Student: The target's very first residue, a methionine, lies in the binding site. How is a nanobody fitted to such a surface?

The target is proteic killer suppression protein from Actinomycetes: MIRSFSSKDTERIWHEQYVKRVDRMVQRATLRKLELIHAAKDVEDLRVPPVNRLERLVGDRRGRHSTRVNAQSRLCFVWREGGADNVELVDYH

The starting nanobody is: EVQLVESGGGVVQPGGSLRLSCAASGFTFSTASMYWYRQAAGIERELIASIFTTGRTLYVDSVKGRFTISRDNSENTMYLQMNSLRAEDTGLYYCAAQIYESSGLRGTPYWGQGTLVTVSS

The predicted pose of the binder on its target:
Amino acid sequence: MIRSFSSKDTERIWHEQYVKRVDRMVQRATLRKLELIHAAKDVEDLRVPPVNRLERLVGDRRGRHSTRVNAQSRLCFVWREGGADNVELVDYH
Amino acid sequence: EVQLVESGGGVVQPGGSLRLSCAASGFTFSTASMYWYRQAAGIERELIASIFTTGRTLYVDSVKGRFTISRDNSENTMYLQMNSLRAEDTGLYYCAAQIYESSGLRGTPYWGQGTLVTVSS
């Protein structure tokens, strides 16, 4: 279950609201990935399929994870006790 | 005071049907995302279905095609229609709501007490 977001754009995408500054294809891919995060019982459920590229962020003291949206974008989040907090779409190059 | 009260649980044969209800009060129902969870003995509570304020629904694979979540905003009630029930659907079924404060970024979760569904011969 997604409990919180750390960006307003990510929250708007989750509620299917228009986000002008995010490409439509990226919005759709993000929403699909958010749905996987929301339905996950354990963070390890997100390792399948491997294209998700679930990673625990090295050096992040908050214990954040990321999963791939596309070649340039990831969703970052904190996983604890069956849910995701501080979910954010991040542009990584 | 936020309250969520589930009803409609019971004992049913495999292949049977049940309809669960969740009566909600103490908040603006039409602005909340609503969820069904279930808990089998010795297992963590799992999300099985979601219905958002837009009417969009989301199901886990184990219930797709068998369960239907719906809401009636005029009655402040969410439903779960469960068809083709199986023994593995046995468990305690919880209604949940996620209510966002005016700041918009963090949802506060609220839980019902649960209603028991038993699928057995």

Tutor: The structures and outcomes here are all computed, not measured experimentally. Numbering is sequential along each chain, with no antibody scheme. Initially, the binder's CDR3 loop runs along the target's N-terminal stretch, while CDR2 faces target W14, E16, E35 and H38.

Student: What does the first round's mutation, P109S in CDR3, do?

Tutor: It is disfavored by the calculation. Proline only grazes target M1, and with serine the binder cannot be placed reliably. A small polar group may be a poor partner for methionine.

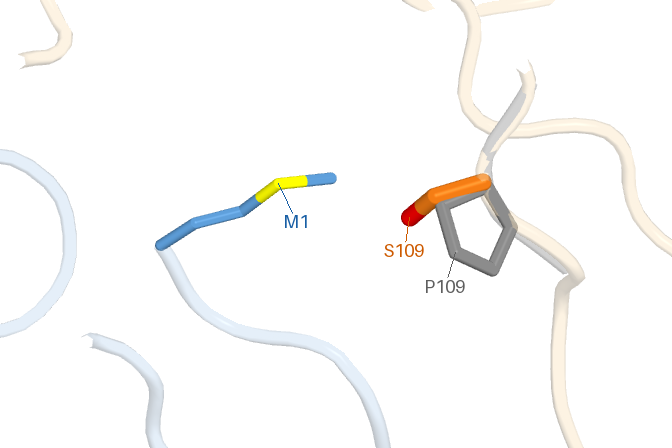
P109S near target M1, overlaid on the earlier pose, with the old side chain gray, the new one orange and target residues blue. Only one of the repeated predictions is pictured each time, with dashes for its possible hydrogen bonds; some don't hold up in repeat predictions, and the text doesn't count them.

Student: And L58K, in CDR2?

Tutor: It is predicted to bind more weakly. Leucine rests against target E35. Lysine might seem a natural partner for glutamate, but no dependable arrangement emerges to show such a pairing.

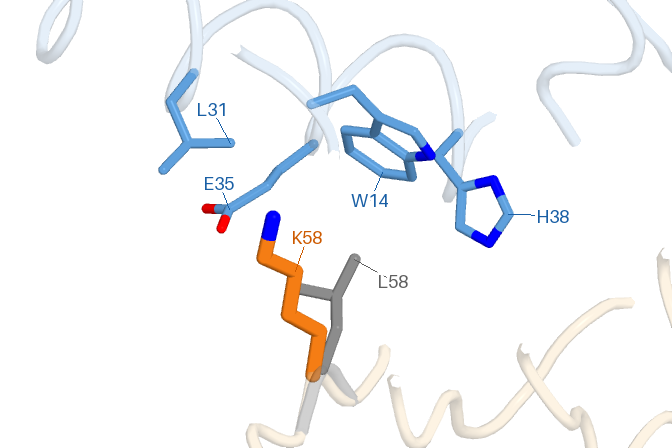
L58K on the earlier pose, with target W14, L31, E35 and H38.

Student: What about R56H, in the same loop?

Tutor: The modelled interface deteriorates. Arginine forms salt bridges with target E16 and E35, touches L31 and hydrogen-bonds to the W14 backbone. The variant's placement is uncertain, but a shorter, mostly neutral histidine probably cannot span both acids.

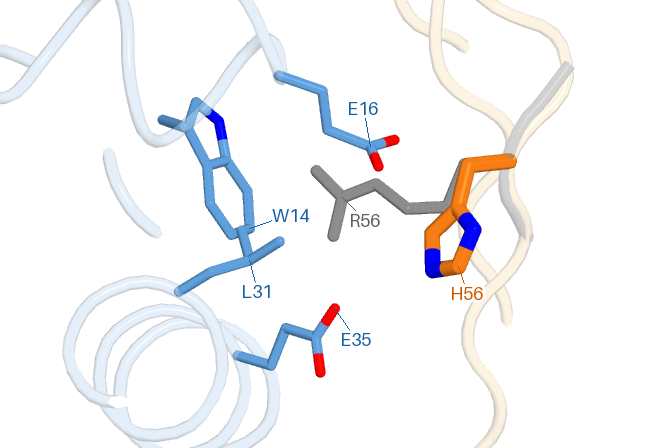
R56H on the earlier pose, with target W14, E16, L31 and E35.

Student: How does T54S+L58K fare?

Tutor: This CDR2 pair is computed to be unfavorable. Threonine hydrogen-bonds to target E16 beforehand, and the new contacts are unresolved. L58K is disfavored alone, so serine need not be responsible.

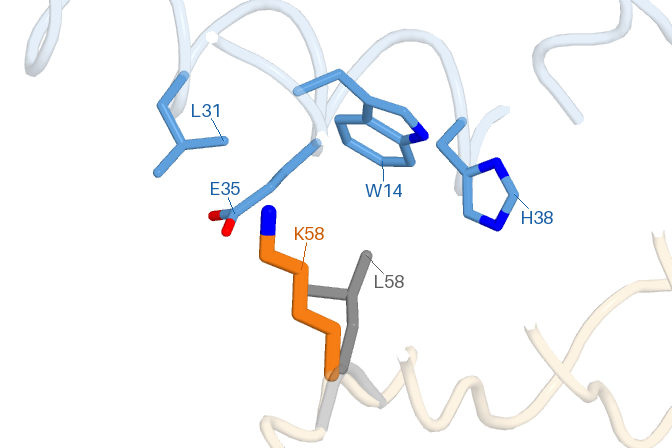
L58K from this pair on the earlier pose, near target E35 and H38.

Student: And R56T+Y100K, across CDR2 and CDR3?

Tutor: Weaker binding is predicted, with no trustworthy geometry. The pair removes the salt-bridging arginine and a ring lying against target H15. Either loss could matter.

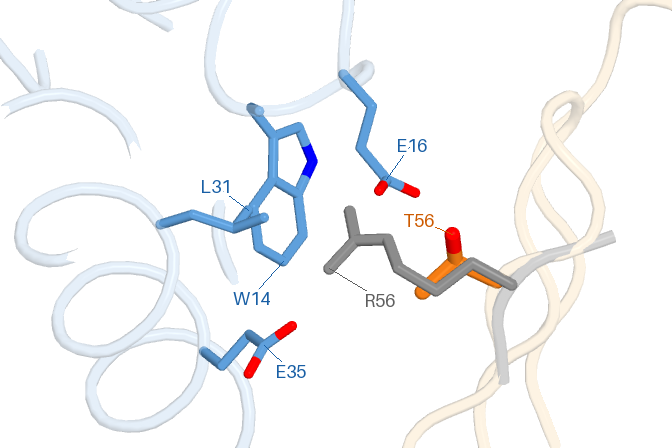
R56T on the earlier pose, near target E16 and E35.

Student: What happens with Y100N+R106V, both in CDR3?

Tutor: The calculation disfavors it. Binder R106 touches target S4 and pairs with D85, though it also sits near the like-charged R80. Valine removes that charge, and asparagine replaces the ring beside target H15. The new contacts are uncertain, and the two effects cannot be separated.

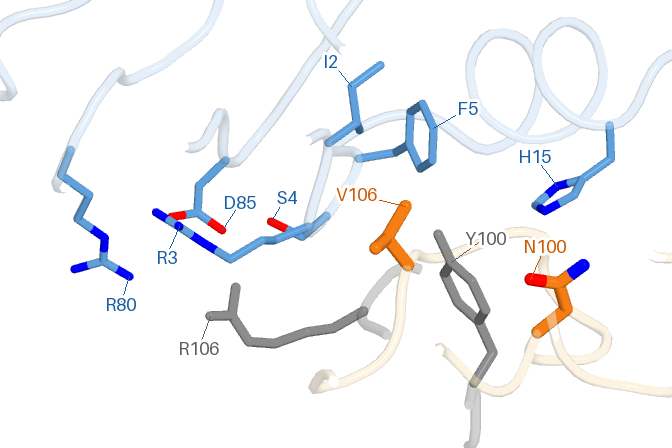
Y100N+R106V on the earlier pose, with target S4, H15, R80 and D85.

Student: What about L105Q in that loop?

Tutor: It is computed to be unfavorable. Leucine leans on target K8 and makes a backbone hydrogen bond with F5. Glutamine could keep that bond, so lost nonpolar packing may be the cause, though there is no reliable model to confirm it.

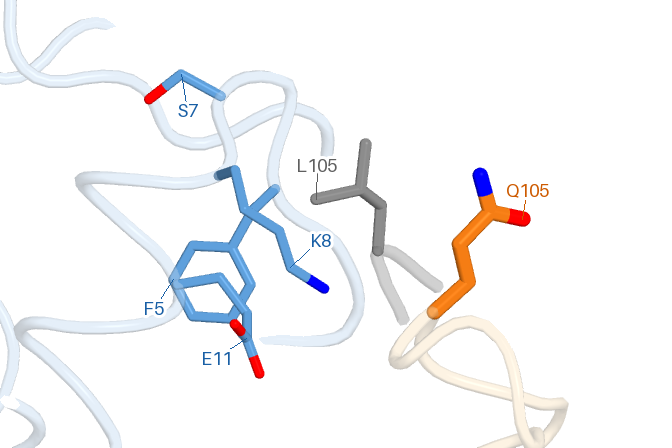
L105Q on the earlier pose, with target F5, S7, K8 and E11.

Student: And P109V?

Tutor: It is predicted to bind far more tightly, and replaces the starting nanobody as the best design so far. Valine packs against target M1, which proline only brushes, although binder Q98 loses its packing there. A branched nonpolar side chain plausibly suits methionine, and removing proline may also relax the backbone.

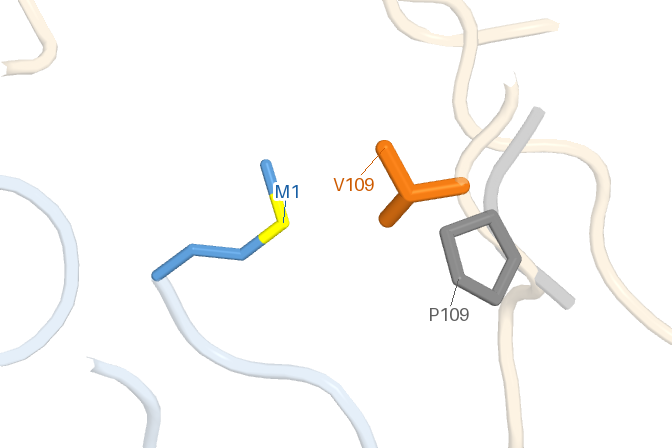
P109V beside target M1.

Student: With V109 in place, what does Y100F do?

Tutor: The modelled interface improves, so the mutation is kept. The ring stays against target H15 and now meets F5 too, suggesting that this spot suits a ring without the hydroxyl. Binder L105 also gains packing against target F5, and binder T54 engages target E16, while binder Y37 loses contact with target M1.

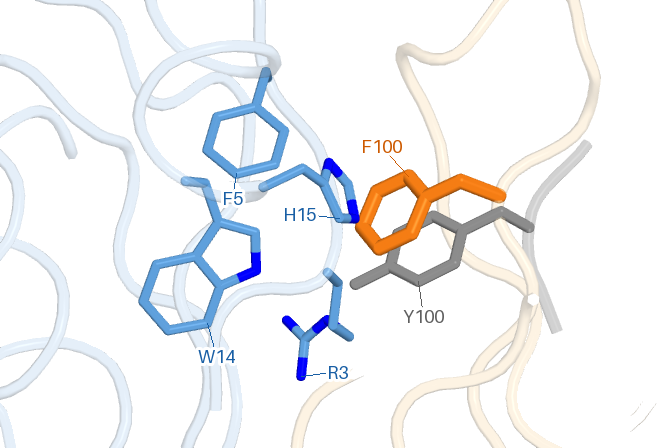
Y100F with target R3, F5, W14 and H15.

Student: What comes of Y35V+G107Y, in CDR1 and CDR3?

Tutor: The pair is favored by the calculation and carried forward. Binder Y35 lies against target M1 and H38, whereas valine hardly reaches M1. The new Y107 keeps glycine's backbone bond to target R3, packs against that residue and hydrogen-bonds to W14 and H15. In the binder's framework, Y37 now packs and hydrogen-bonds with target M1, and E46 meets target K41. Binder R106 loses its salt bridge. Tyrosine may be filling space that glycine leaves empty, but neither mutation is tested alone.

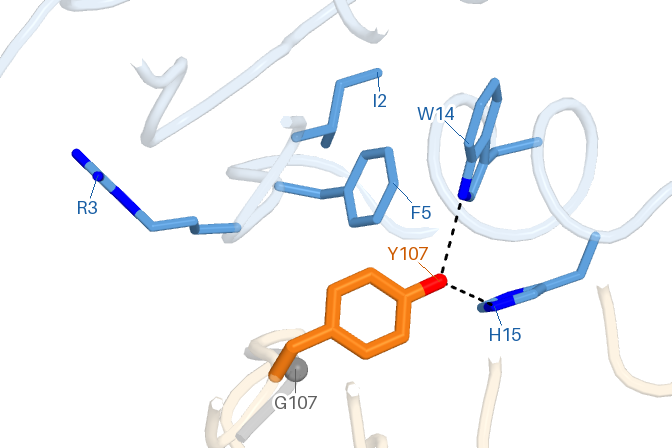
G107Y with target I2, R3, F5, W14 and H15.

Student: How about L58G+F100L on that design?

Tutor: Binding is predicted to weaken. Glycine gives up leucine's packing against target E35 and H38. Binder F100 by now touches target F5, E11 and H15, but its replacement only skims E11. Binder Y107 gains some packing yet loses its bond to target W14. Both smaller residues probably leave gaps.

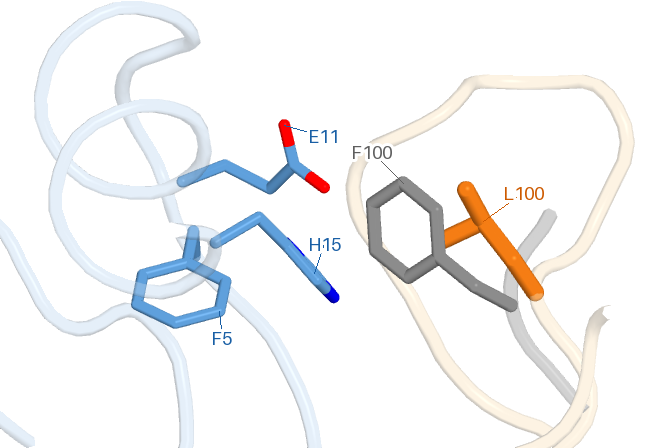
F100L with target F5, E11 and H15.

Student: And T54S by itself?

Tutor: Predicted binding is essentially unchanged, so threonine stays. Serine hydrogen-bonds to target E16, which threonine scarcely touches at this stage. An added hydrogen bond need not bring a net gain.

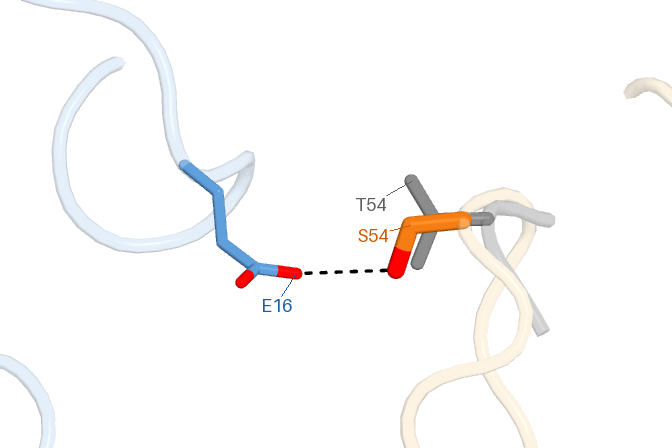
T54S beside target E16.

Student: What does S50Q do in CDR2?

Tutor: The modelled interface deteriorates. Both side chains hydrogen-bond to target H38, but binder Y37 and Q98 lose their bonds to the backbone of target M1 and I2, and Q98 its packing on the methionine. The longer glutamine may nudge the binder away from the N-terminus.

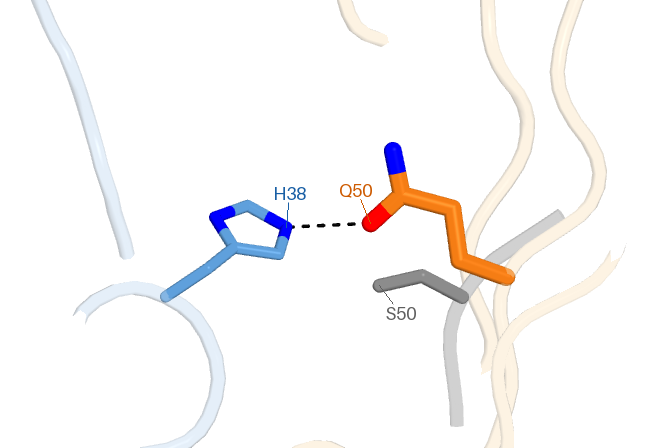
S50Q beside target H38.

Student: How does R56H fare on the best design so far?

Tutor: It is strongly disfavored by the calculation. Histidine hydrogen-bonds to target E35, but the salt bridges to E16 and E35 are gone, as is binder Y37's bond to target M1. This suggests that charge and reach both matter here.

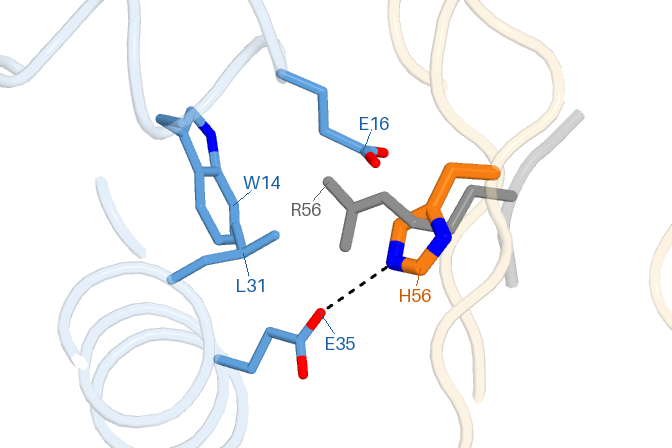
R56H with target W14, E16, L31 and E35.

Student: And V109I?

Tutor: The calculation finds little difference, and valine is retained. Isoleucine keeps the packing against target M1 and also reaches R3, with no evident benefit.

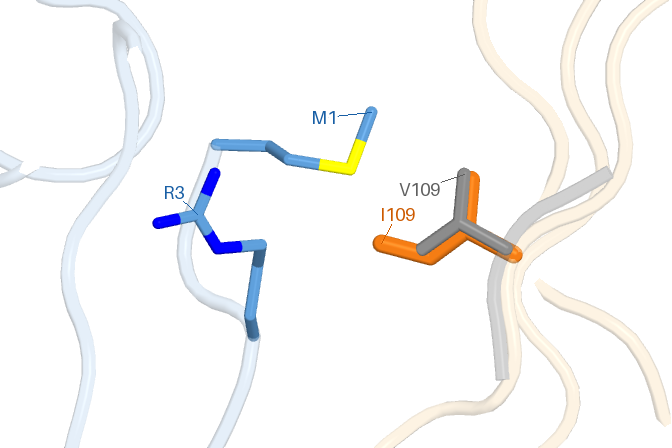
V109I with target M1 and R3.

Student: What about R56Y+L58Y?

Tutor: It is predicted to bind far more weakly, and no credible placement is found. Arginine's charge beside target E16 and E35 disappears, and two bulky rings might crowd the area where leucine meets E35 and H38. Their separate shares are unknown.

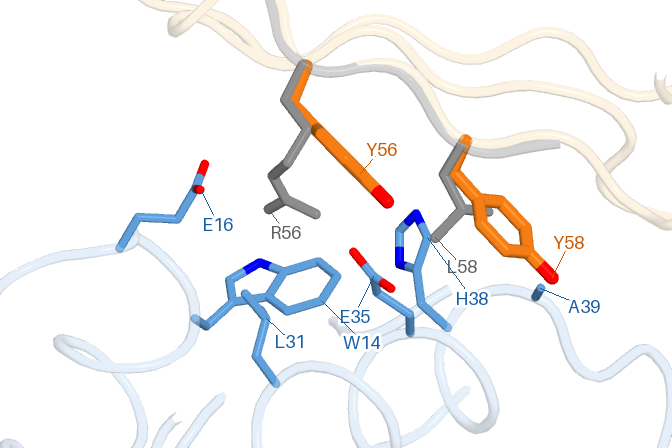
R56Y+L58Y on the earlier pose, with target W14, E16, E35 and H38.

Student: And G104A, in CDR3?

Tutor: The modelled interface is about as good as before, so glycine remains. It has only a glancing contact with target F5, and alanine makes no lasting one.

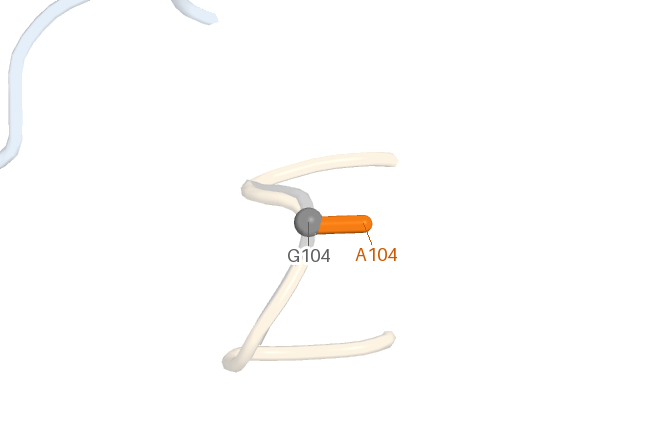
G104A, with no target residue close enough to be drawn.

Student: Which design is best overall?

Tutor: The one carrying Y35V+Y100F+G107Y+P109V, which has a confidently modelled interface and is predicted to bind far more tightly than the start.

Its sequence is: EVQLVESGGGVVQPGGSLRLSCAASGFTFSTASMVWYRQAAGIERELIASIFTTGRTLYVDSVKGRFTISRDNSENTMYLQMNSLRAEDTGLYYCAAQIFESSGLRYTVYWGQGTLVTVSS

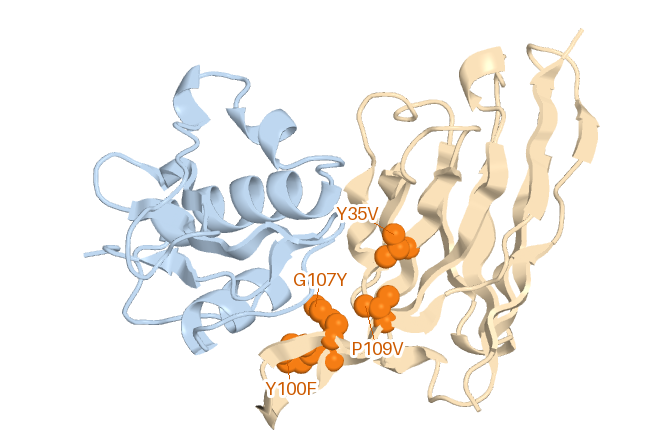
The final complex, with the target pale blue, the binder pale orange and the side chains that differ from the start as orange spheres.

Student: So what does this target want from a binder?

Tutor: The predictions favor nonpolar packing around target M1, with valine or isoleucine at binder position 109, supported by Y37, Q98 and W111. In CDR3, they favor backbone bonds from positions 105 and 107 to target F5 and R3, leucine at 105, and phenylalanine at 100 against target F5 and H15. Tyrosine at 107, reaching target W14 and H15, is favored together with valine at 35.

In CDR2, they favor the long, positive arginine at 56 between target E16 and E35, leucine at 58, and a small serine at 50 beside target H38. They argue against replacing that arginine, lengthening position 50 to glutamine, shrinking 58 and 100 together, or putting polar side chains at 58, 105 or 109.